Client: The target is a Myb/SANT-like domain-containing protein from Ericales.

Target sequence: MPKKSDGKAAKRFWNKREEEFLLNTMKNLVIDNAMWKLDCGMFKGGFFRKSEKKIILHFPGTNLRASPHIDSKIKTRRKQYNLLQDMIQSSGFGWDDSEKIVLVDSNDRVSDAKGMRNKPFPYYDDWLTLFGKG

Starting binder: SIKSEVVALMESLIELNQEQVAEMLKPILNIVKAGDLSDKKLEKILKALKKMKKVSEKERARDAADANQ

The predicted pose of the binder on its target:
Amino acid sequence: MPKKSDGKAAKRFWNKREEEFLLNTMKNLVIDNAMWKLDCGMFKGGFFRKSEKKIILHFPGTNLRASPHIDSKIKTRRKQYNLLQDMIQSSGFGWDDSEKIVLVDSNDRVSDAKGMRNKPFPYYDDWLTLFGKG
Amino acid sequence: SIKSEVVALMESLIELNQEQVAEMLKPILNIVKAGDLSDKKLEKILKALKKMKKVSEKERARDAADANQ
């Protein structure tokens, strides 16, 4: 029988390593089996539980669980991804598919720092795999 | 100006959010600062930033309510 505690649900702050492992884990699950992603952009039932199992193996003793931690994180990140896409699309930025970088228009290039042109979006490919179409 | 409003809101969101989100916002902030984007483009970015602020604040409010001593 599961132990019933009278404590409140503990708040769970994610550290950098946990967030990166979750993103990589879910990305690789989708790459290995595209059927985890439904046409609507949601995930097939059991996806968060499979992600939980991999997290527990990697972080022994962790209290991260599919519900409420992983599903809440992914719901928030999906909303943020969609807004990020709106910003990129609305800004008129170009996209260099070979270098995975956002291009500025020619006027911005005159004032552009060299480092900005060659600085890819961190995590963009992983977010695209999880939340994008295709 | 709308540019200064966009920059201020982006810097606030970068500070409020966890690293993955902040690192995704930083390249856009740099382009906004370096570029001379039209007010129309800046307005669309500002609209998306205001929505992102609501998403981030809702998550923090949920966490704060649970974490209240």

Consultant: Every structure and outcome here reflects a computer prediction of the interface, not a laboratory measurement.

Client: The first step is E23Q. In the binder's second helix, E23 rests against target P122 and Y123. What happens?

Consultant: It ties with the template, our best design so far, which stays in place. Glutamine keeps both contacts, suggesting that the charge matters little in this setting.

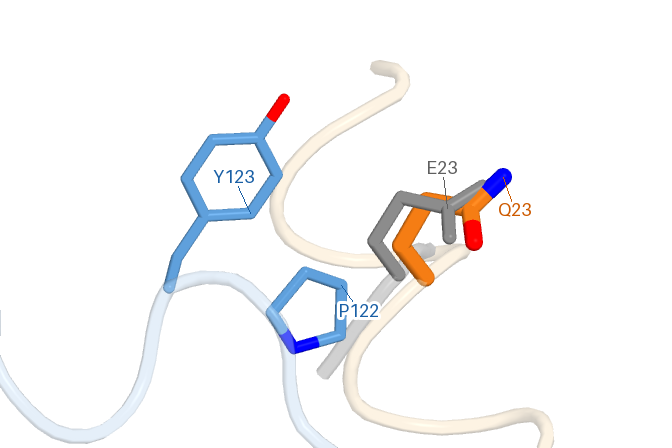
E23Q beside target P122 and Y123, with the old side chain gray, the new one orange and target residues blue. These views use one predicted model apiece and draw its polar contacts as dashes; the text goes by what most predictions agree on, which may be fewer bonds.

Client: What about A67I? This alanine, near the end of the third helix, only grazes target K11.

Consultant: The score is about the same. Isoleucine finds no lasting partner, so its extra bulk probably goes unused.

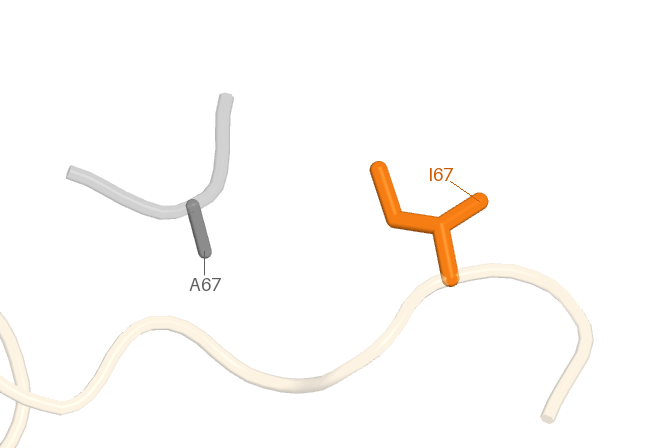
A67I, with the old binder overlaid on the new pose and no target residue near enough to draw.

Client: P27G removes a second-helix proline that leans on target F121.

Consultant: The result is level with the template. Glycine hardly reaches F121, so that contact seems dispensable.

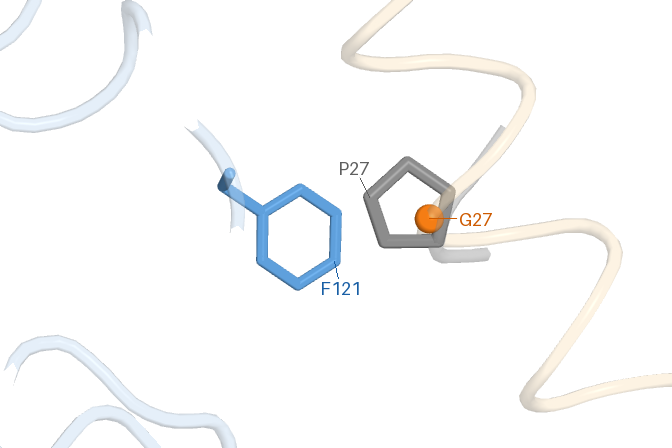
P27G with target F121.

Client: And Q18E? Binder Q18, in the loop before the second helix, hydrogen-bonds to target E19 and K73.

Consultant: Another tie. Glutamate forms salt bridges with target K73 and R77 but sits near the like charge of target E19. Attraction and repulsion may cancel.

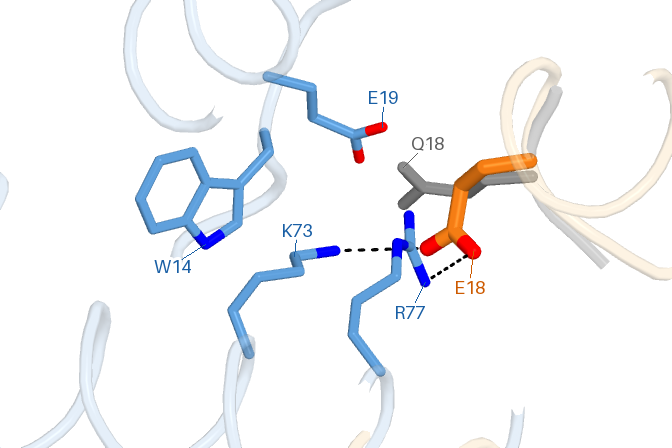
Q18E with target W14, E19, K73 and R77.

Client: E59R reverses a charge in the third helix, where the glutamate lies against target T76.

Consultant: That is inferior by the score. Arginine still meets T76, but brings a positive charge close to target K73, and repulsion is the likely cost.

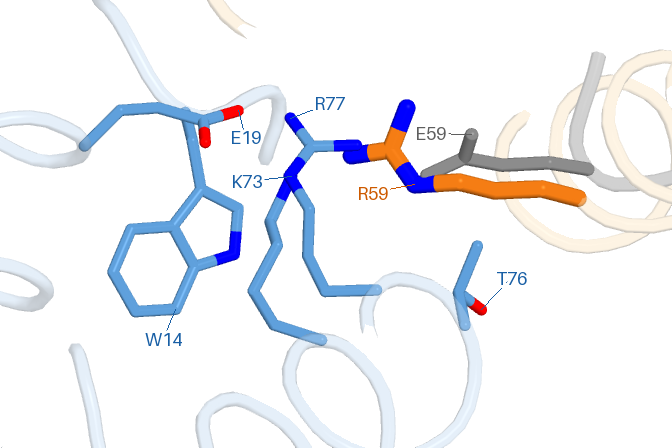
E59R with target W14, E19, K73, T76 and R77.

Client: How does M24I fare? This second-helix methionine nestles among target L84, F121, Y123 and Y124.

Consultant: By the score, it is inferior. Isoleucine keeps those neighbors and adds target W127, while binder Q18 loses its hydrogen bonds and binder V21 leaves target R77. Perhaps a stiff, branched side chain seats the helix less well than flexible methionine.

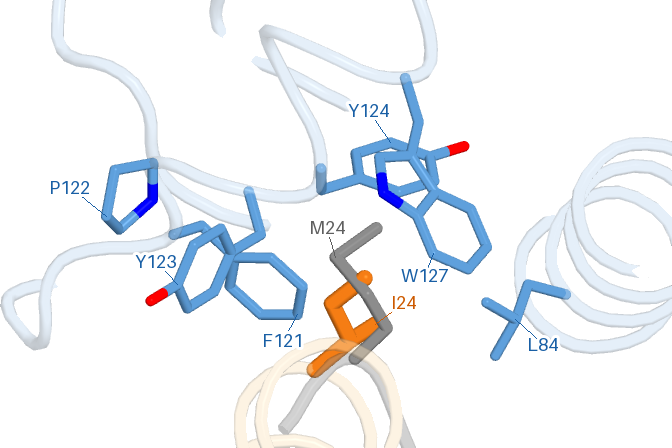
M24I with target L84, F121, P122, Y123, Y124 and W127.

Client: D36E lengthens a residue in the loop between the second and third helices, where it brushes target D108.

Consultant: The score hardly moves. The new residue touches target R109 and makes a backbone hydrogen bond with it, apparently to little effect.

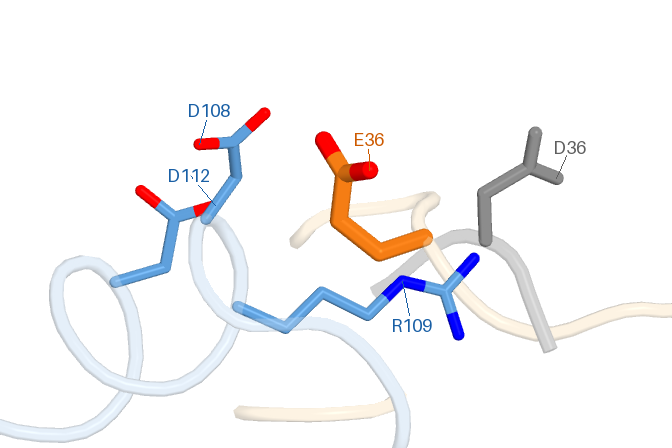
D36E with target D108, R109 and D112.

Client: N68K alters the binder's tail end, which has no stable contact with the target.

Consultant: It matches the template. Lysine finds no partner either, so the position probably lies outside the interface.

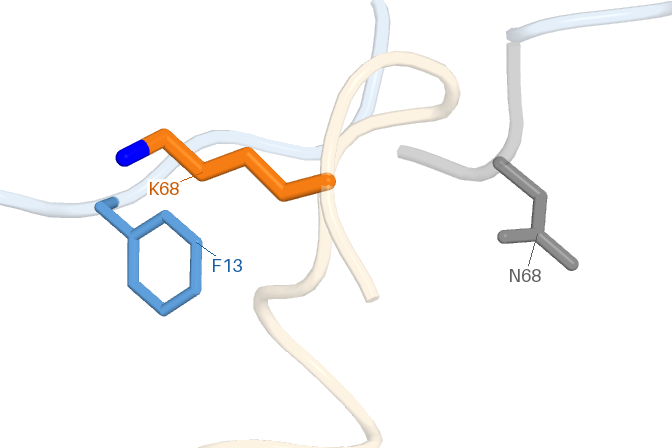
N68K near target F13, with the old binder overlaid on the new pose.

Client: And D66A nearby? That aspartate also lacks a steady partner.

Consultant: No real difference. Alanine settles against target K11 and R12, but touching this loop seems to add little.

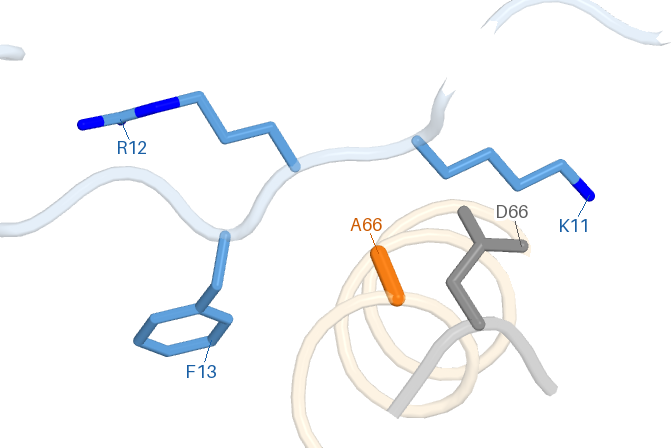
D66A with target K11, R12 and F13.

Client: K41E flips the charge of a lysine that rests on target S91, early in the third helix.

Consultant: The two are comparable by the score. Glutamate only skims target S90, suggesting that the lysine's contact is not essential.

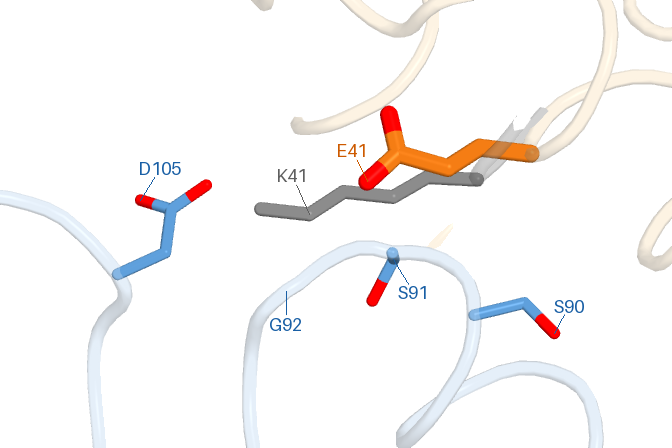
K41E with target S90, S91, G92 and D105.

Client: G35A adds a methyl group in the connecting loop, where glycine makes no sustained target contact.

Consultant: It comes out even. Alanine makes none either, and is presumably too short to reach.

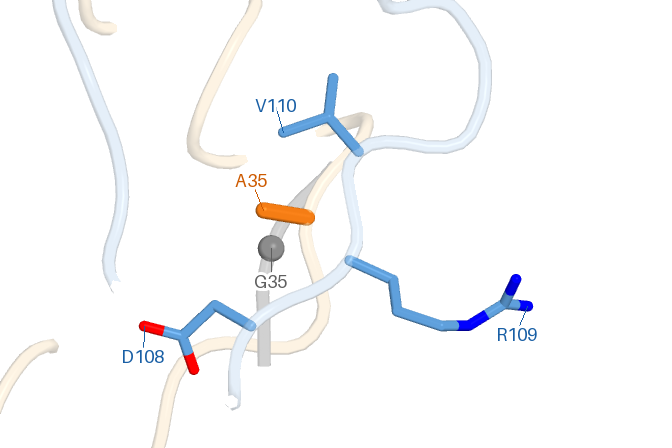
G35A with target D108, R109 and V110.

Client: K41L puts leucine in place of the lysine on target S91. What then?

Consultant: This mutation is inferior by the score. Leucine keeps the S91 contact, while distant binder Q18 loses its hydrogen bonds. Local contacts don't explain the drop, although the tie with glutamate hints that this position prefers polar side chains.

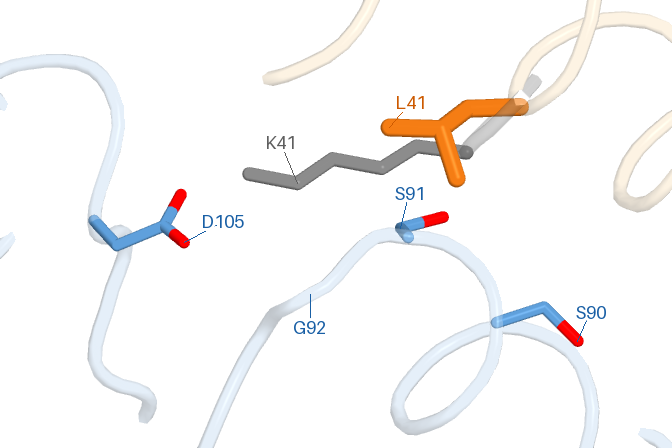
K41L with target S90, S91, G92 and D105.

Client: What of M52P? That methionine, midway along the third helix, lies across target Q80, L83 and M87.

Consultant: It is far inferior by the score, and the binder can no longer be placed reliably. Proline lacks the backbone hydrogen a helix needs, so it probably distorts the helix as well as removing methionine's packing. We still have the starting template.

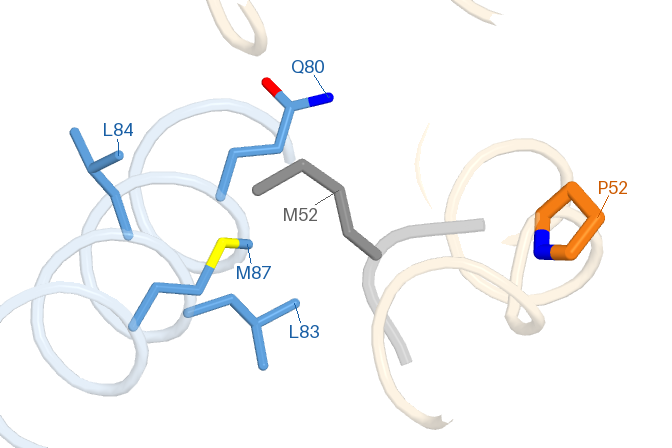
M52P overlaid on the earlier design's pose, with target Q80, L83, L84 and M87.

Client: G35R places arginine at the loop glycine that has no steady partner.

Consultant: It is superior by the score and becomes the template. Arginine forms salt bridges with target D105 and D108, hydrogen-bonds to N118 and lies against V104. Since alanine changed nothing, the gain likely comes from reaching this acidic patch with a long, positive side chain.

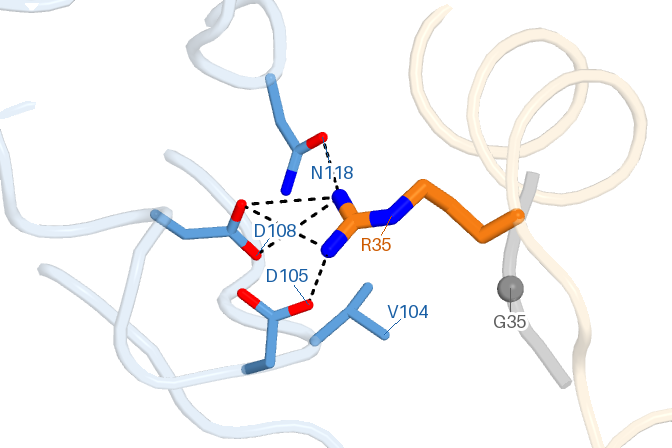
G35R with target V104, D105, D108 and N118.

Client: Now Q18S. In this template, binder Q18 hydrogen-bonds to target E19, K73, R77 and the backbone of W14.

Consultant: By the score it is superior, so it is carried forward with G35R. Serine keeps only the bonds to E19 and R77, while binder Q20 regains a hydrogen bond to target W127 that disappeared with G35R. A small, neutral side chain may fit between these opposite charges more easily than glutamine or glutamate, letting its neighbors settle.

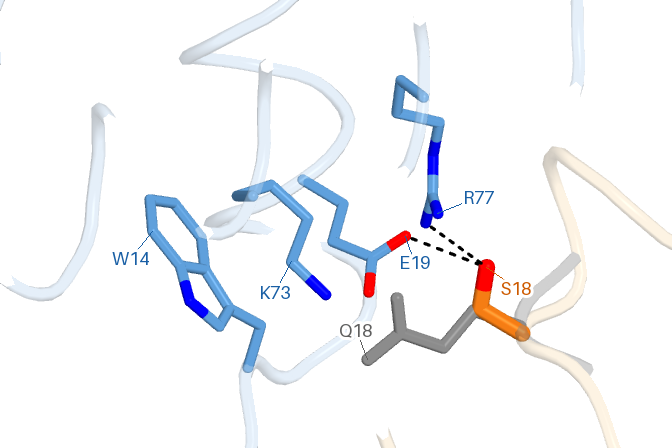
Q18S with target W14, E19, K73 and R77.

Client: What does E23Q do on this template, where binder E23 touches just target P122?

Consultant: Here it is inferior by the score, and is dropped. Glutamine adds contact with target Y123, but binder Q20 loses target W127 and binder V21 loses target Q80. The helix may shift slightly. Given the earlier tie, the effect seems to depend on the surrounding design.

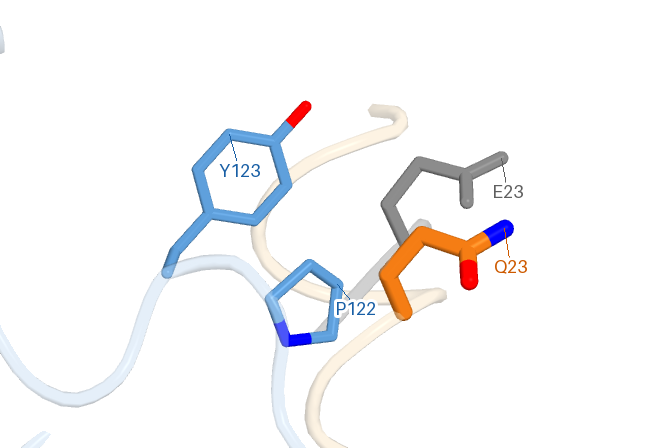
E23Q with target P122 and Y123.

Client: Which design is best overall?

Consultant: G35R+Q18S, which is superior to the start by the score and has a confidently predicted interface.

Its sequence: SIKSEVVALMESLIELNSEQVAEMLKPILNIVKARDLSDKKLEKILKALKKMKKVSEKERARDAADANQ

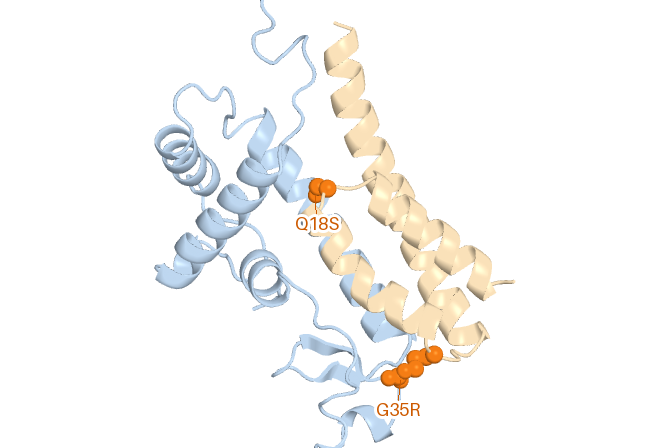
The whole final complex, with the target pale blue, the binder pale orange and side chains that differ from the start as orange spheres.

Client: So what does this target want from a binder?

Consultant: The predictions favor two helices presenting nonpolar side chains, with polar partners around the edges. Binder M24 sits among target L84, F121, Y123, Y124 and W127, and does better as methionine than as isoleucine. Binder M52 covers target Q80 and L83. Binder I28, I45, A48 and L49 surround target M87, while V21 and I31 extend the contact, though none of these was varied.

At the edges, the predictions favor a long, positive residue at binder position 35, facing target D105 and D108, and a small, neutral hydrogen-bonding residue at 18, between target E19 and R77. Glutamate is preferred at 59, where it forms a salt bridge with target K73 in the final design, and at 23 once both mutations are present. Position 41 appears to suit a polar residue of either charge.

The changes tried at binder positions 27, 36 and 66 to 68 make little difference, and extra contacts alone do not guarantee a superior score. The predictions argue against leucine at 41, a positive charge at 59 and, most strongly, proline at 52 in the middle of the helix.